# Mutational analysis of a minibinder against a bacterial UBP-type domain

The starting design was a 91-residue minibinder that could not be placed with confidence on its target, a bacterial UBP-type domain-containing protein, of which the sequence may represent one domain.

Target sequence: MSQSLCEHLLDVDNVVTSKTHVCEECVKTNGEWVHLRVCQTCGATLCCDDSPSQHMTKHFHATGHPVIASAEPGERWLWCNKDEIMAQY

Starting binder: GPPLPLVFFRVSDNPKEGLSERQLKELARRFNARLIRPDKKYYLLYLASERRLEELARYVERRYGMVMTSRTVRAKDGRERVIPTMVRKVQ

Modelled complex:
Amino acid sequence: MSQSLCEHLLDVDNVVTSKTHVCEECVKTNGEWVHLRVCQTCGATLCCDDSPSQHMTKHFHATGHPVIASAEPGERWLWCNKDEIMAQY
Amino acid sequence: GPPLPLVFFRVSDNPKEGLSERQLKELARRFNARLIRPDKKYYLLYLASERRLEELARYVERRYGMVMTSRTVRAKDGRERVIPTMVRKVQ
């Protein structure tokens, strides 16, 4: 199997964790979320695609920031929205 | 120690490309796995142990002809990253 690696995932140095523990956009509208993700470029904590508002995906489309990490306890994975591939750490 | 097991599936109604959403939800129920959606085209199944992963891998191979492949790469922080993937066997 040829090695096809996502440079965006490999460029993540220290995985950024959530500082707020809320979806930072949902709270502005009293919205609710299911799970949280953390943008590895800017540190924003935003809701996942199972959430009504899907703020992290909107953030990706607005900023181009490619990599997110889960902000859920016990989950150690990254996802690259540009290359549609994940990594565990 | 290695990361906790998480497997990656493409969602497709074409059995040559992946599994349907219904099949993936059934796998998650059968193996008591946490189903995670990084985006709309993919599912990750978060398993409680390597043993559960082995059971799931044998089941999907038998039932769907899929074989799990993984790679270990070194990230910029010097830590290993595991990229597990479920792929269909070439028949």

All structures and binding outcomes described here were computed rather than measured. Each mutant was built from and compared with the baseline, the best design up to that point, and only improvements were carried forward. Mutations always refer to the binder.

## The binder's strands and connecting loops

L44V shortened Leu44 in the third strand, whose contacts, like all those of the starting design, were undefined. The binder bearing it was predicted to underperform the baseline. Its placement remained uncertain, so no contact explained the loss.

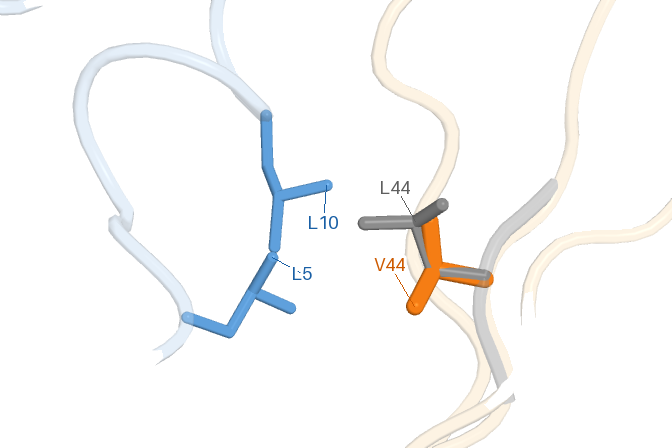
L44V near target Leu5 and Leu10, with the old binder overlaid on the new pose (old side chain gray, new orange, target residues blue). Here and below, any dashes link polar atoms that lie close in one sampled model; the text counts only contacts that most of the models share.

Y42E+R71V+R79L replaced an aromatic ring in the third strand with an acid and removed positive charges from the fourth and fifth. Scoring suggested poorer binding, again without a reliable pose.

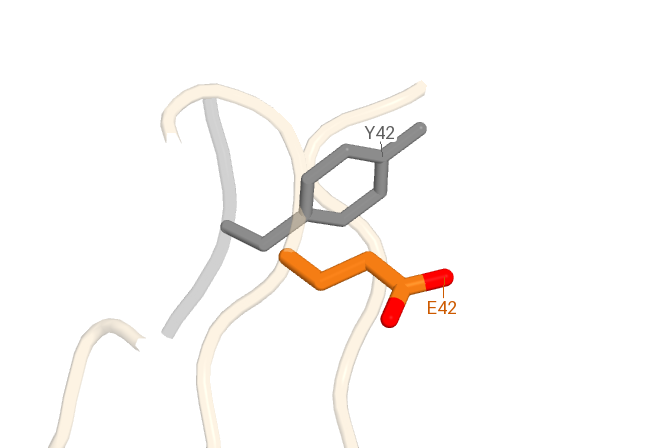
Y42E, with the old binder overlaid on the new pose and no target residue close enough to draw.

R81L exchanged the charged Arg81 of the fifth strand for a hydrophobic residue. Predicted affinity held roughly steady, and the mutation was not retained. Leu81 did settle against target Leu9, Ala87 and Tyr89, but this packing was apparently insufficient alone.

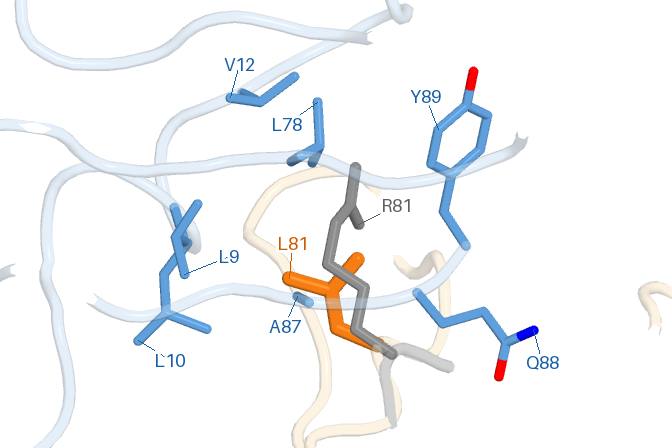
R81L among target Leu9, Leu10, Ala87 and Tyr89.

F8P+R34L+I83V altered the first, second and fifth strands. This mutant fell below the baseline in the predictions and had no dependable pose. Proline lacks the amide hydrogen used in strand pairing and may have contributed.

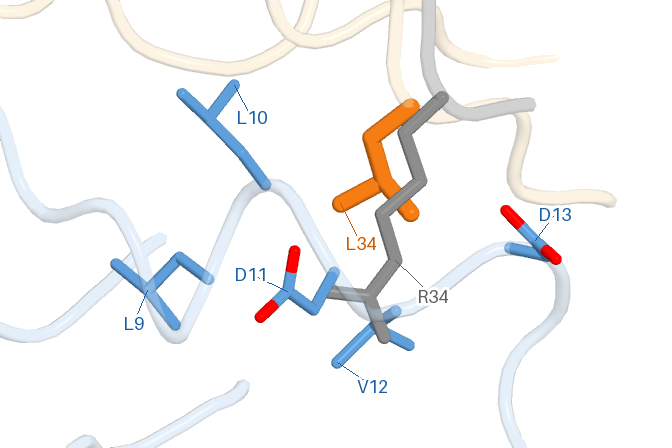
R34L near target Leu9 to Asp13, with the old binder overlaid on the new pose.

R37S+V73Y removed a loop charge and enlarged a fourth-strand side chain. Scoring pointed to weaker binding, which the unresolved interface could not explain.

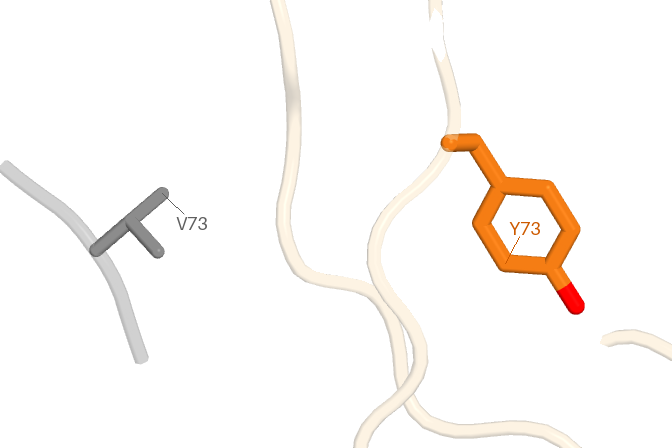
V73Y, with the old binder overlaid on the new pose and no target residue within drawing range.

T69W+A75G+D77L added an indole and removed a methyl group in the fourth strand, and made a loop acid hydrophobic. Computed affinity stayed about the same, and the binder's position was still unclear.

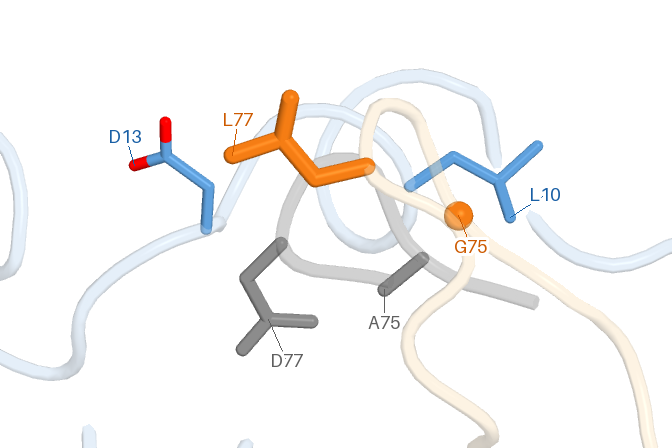
D77L and A75G beside target Leu10 and Asp13.

L6W+I83V enlarged Leu6 in the first strand and trimmed Ile83 in the fifth. The binder bearing both was predicted to trail the baseline. Without a credible pose, neither size change could be tied to the loss.

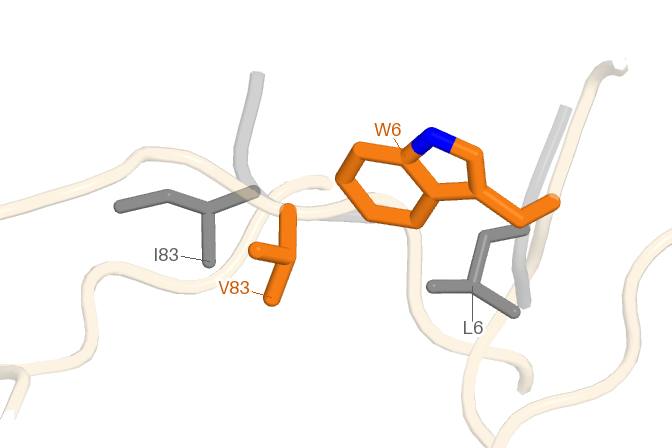
L6W and I83V, with the old binder overlaid on the new pose and no target residue near enough to show.

R81V put a short, β-branched residue in place of Arg81 in the fifth strand. Scoring suggested poorer binding, and no clear pose emerged. Since leucine had been tolerated here, valine's shape or reach seemed a likelier cause than the lost charge.

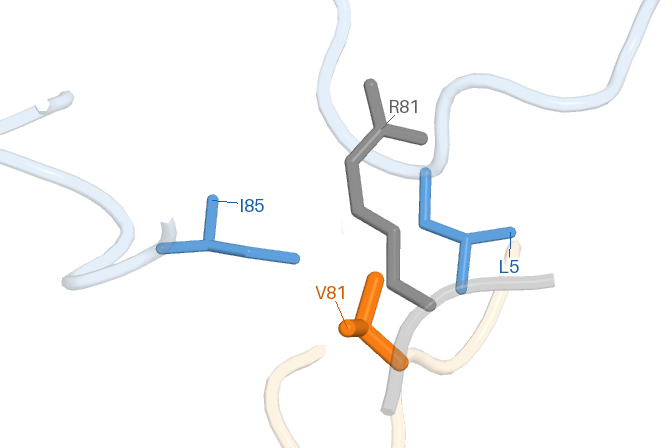
R81V near target Leu5 and Ile85, with the old binder overlaid on the new pose.

P3L+R34N+P84H replaced prolines in the N-terminal loop and fifth strand and neutralised Arg34 in the second strand. Modelled affinity went down, with no trustworthy contacts to indicate why.

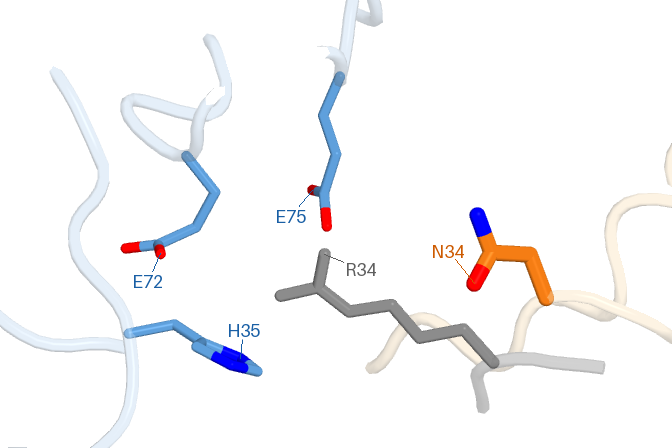
R34N near target His35, Glu72 and Glu75.

R71K+K76R+V82K swapped basic residues in the fourth strand and following loop, and added a charge to the fifth strand. The mutant was predicted to underperform, and its pose was too uncertain to interpret. The starting design remained the baseline.

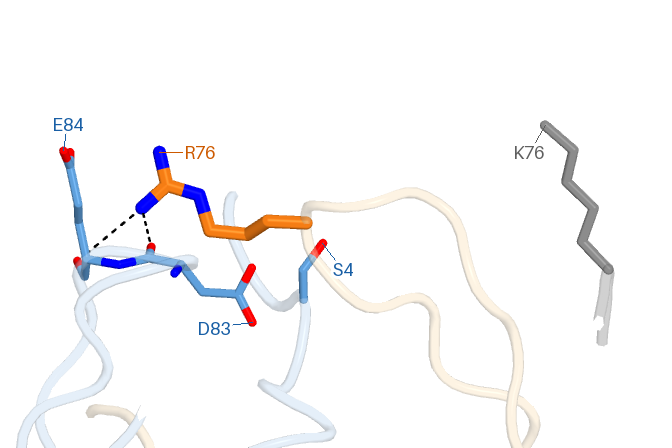
K76R near target Ser4, Asp83 and Glu84, with the old binder overlaid on the new pose.

F8Q+K41G+R81L made Phe8 in the first strand polar, removed the side chain of loop residue Lys41, and reintroduced Leu81. Scoring suggested better binding, and this mutant became the baseline. In its defined pose, Gln8 lay against target Trp79 and Met86 and hydrogen-bonded to the backbone of target Glu84 and Met86. Leu81 met target Ala87 and Tyr89, while Gly41 made no consistent contact.

Because R81L alone had been neutral, the gain apparently required at least one of the other mutations. The glutamine amide may have anchored the binder through bonds unavailable to phenylalanine, or glycine may have eased the loop's conformation.

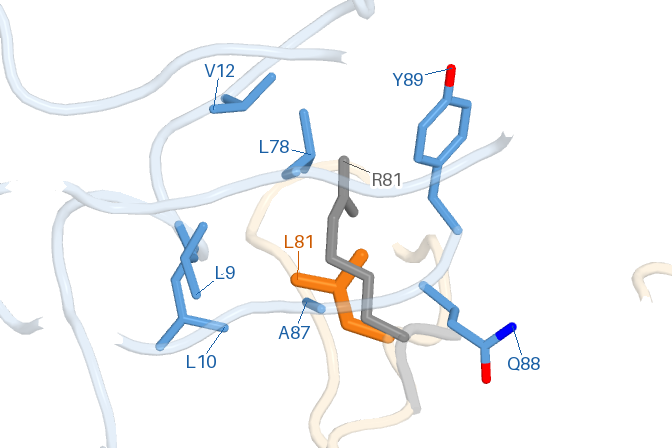
R81L beside target Leu9, Leu78, Ala87 and Tyr89.

## The target's tryptophans and acidic loops

I36L+A75V+D77E made three conservative changes. Ile36, in the second strand, had rested on target Glu75 and Trp77, Ala75 had grazed target Leu10, and Asp77 had sat near the like charge of target Asp13. Predicted affinity dropped sharply, and the pose was no longer reliable. Altered branching, added bulk or a longer acid could each have disturbed the fit, but their effects were not separable.

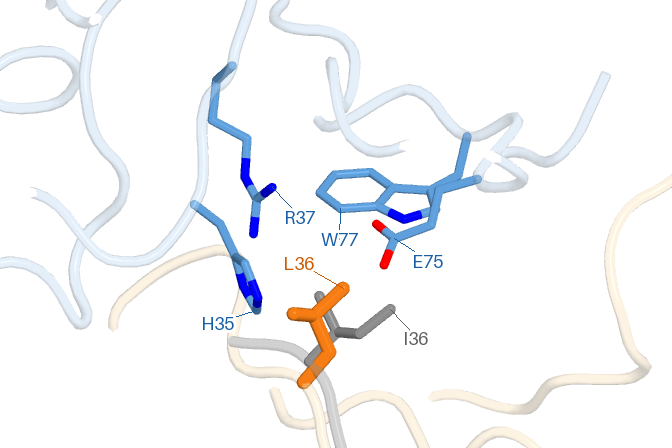
I36L among target His35, Arg37, Glu75 and Trp77.

R37G+K76R changed two loop residues that formed salt bridges, binder Arg37 with target Asp50 and binder Lys76 with target Asp11. Lys76 also shared a backbone hydrogen bond with target Leu10. The binder bearing this pair was predicted to fall far below the baseline, and it could no longer be placed securely. Glycine cannot form a salt bridge, which offered a plausible cause, although the bulkier charged group of Arg76 may also have fitted poorly.

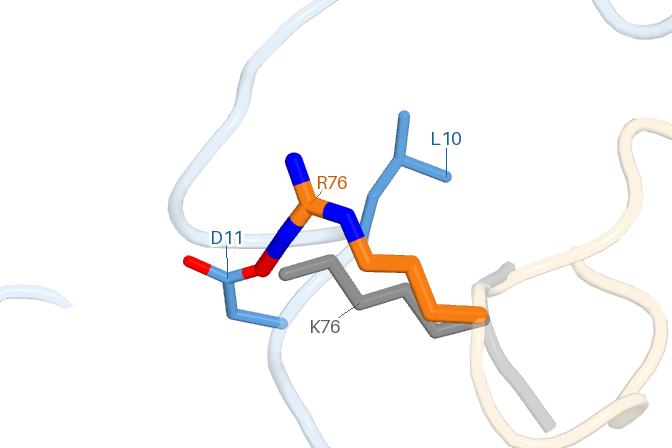
K76R beside target Leu10 and Asp11.

D39A removed the carboxylate of Asp39, a loop residue that touched target Trp79 and lay close to target Asp49 and Glu84. Scoring suggested much better binding, and the mutation joined the baseline. Ala39 kept the contact with target Trp79. As this was a single substitution, the likeliest reading was that alanine relieved repulsion from the two target acids while preserving packing against the indole.

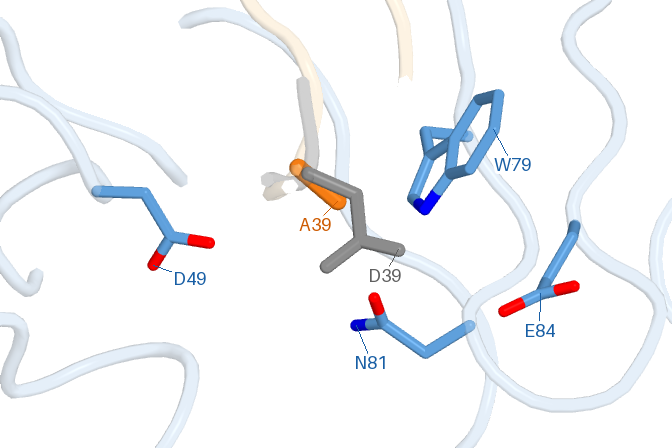
D39A among target Asp49, Trp79, Asn81 and Glu84.

Y46M+D77S acted on two separate patches. Tyr46, in the third strand, had contacted target Glu75 and Trp77 and hydrogen-bonded to the backbone of target Arg76, while Asp77 had lain against target Asp13. Predicted affinity went up, and both mutations were carried forward.

Met46 touched only target Glu75, and Ser77 remained against target Asp13. Nearby, binder Ala75 gained packing with target Leu10, as did binder Arg79 with target Tyr89. Removing an acid from beside another acid may have let this loop settle, although a contribution from methionine could not be excluded.

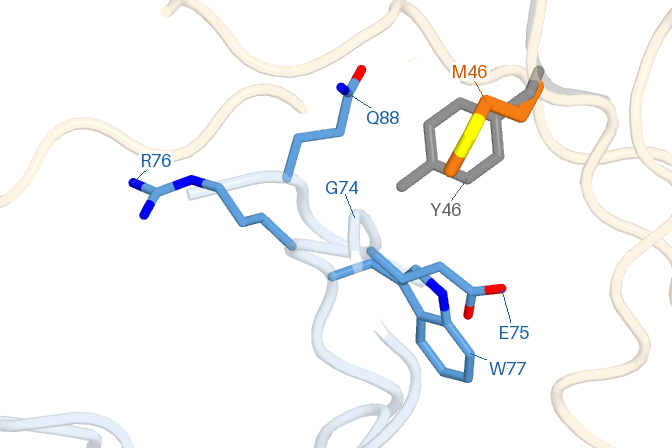
Y46M near target Glu75, Arg76 and Trp77.

R37M+A39L+R71M introduced three hydrophobic side chains. Binder Arg37 had contacted target Asp49, formed the salt bridge with target Asp50, and made a backbone hydrogen bond to the target's own Arg37. Ala39 had rested on target Trp79, and Arg71 had only brushed target Gln3 and Leu5. The mutant was predicted to underperform the baseline by a wide margin.

Met37 kept only the contact with target Asp49, and binder Lys40 lost both its packing with that residue and its hydrogen bond to target Gln54. Leu39 still met target Trp79, and Met71 lay against target Gln3 and Leu5. The lost polar contacts probably outweighed any added packing, though either the missing arginine or the larger leucine could have disturbed the loop.

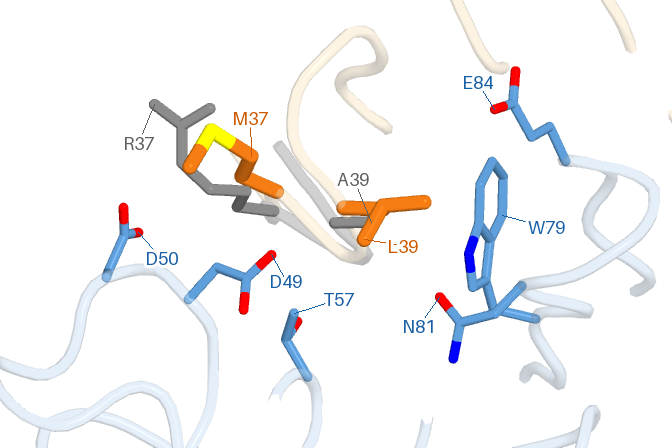
R37M and A39L near target Asp49, Asp50, Trp79 and Glu84.

## The interface as a whole

The best design carried F8Q+D39A+K41G+Y46M+D77S+R81L. It was predicted to bind far better than the starting design, and its interface was modelled with confidence.

Best binder: GPPLPLVQFRVSDNPKEGLSERQLKELARRFNARLIRPAKGYYLLMLASERRLEELARYVERRYGMVMTSRTVRAKSGRELVIPTMVRKVQ

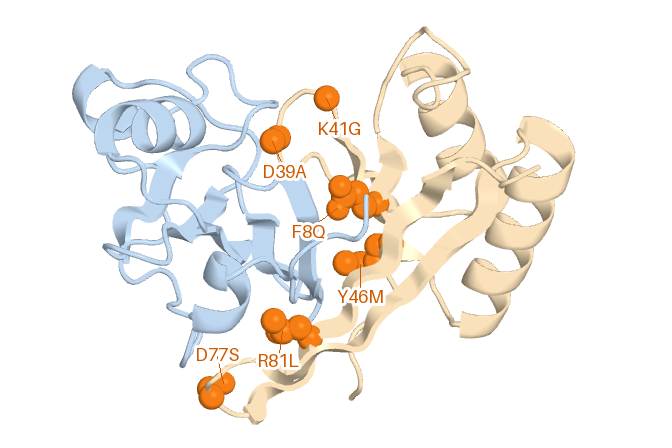
The whole complex, with the target pale blue, the binder pale orange and side chains that differ from the start as orange spheres.

The predictions favoured a hydrophobic centre held in register by hydrogen bonds. Binder Leu6, Ile36, Pro38, Tyr42, Leu44 and Pro84 together covered target Trp77, Trp79 and Met86, while Leu81 met target Leu9, Ala87 and Tyr89. The amide of Gln8 bonded to the target backbone, and Val82 paired its backbone with target Gln88. Most of these roles rested on the modelled structure rather than on isolated mutations.

Around this centre, the favoured design matched target acids with basic residues: binder Arg34 with target Glu75, Arg37 with target Asp50, and Lys76 with target Asp11. The clearest preference was for a small, uncharged residue at binder position 39, with weaker evidence for a neutral one at 77. The predictions argued against placing acids beside the target's acids, against valine at 44 or 81 in the starting design, and against replacing binder Arg37, although that residue was only ever changed alongside others.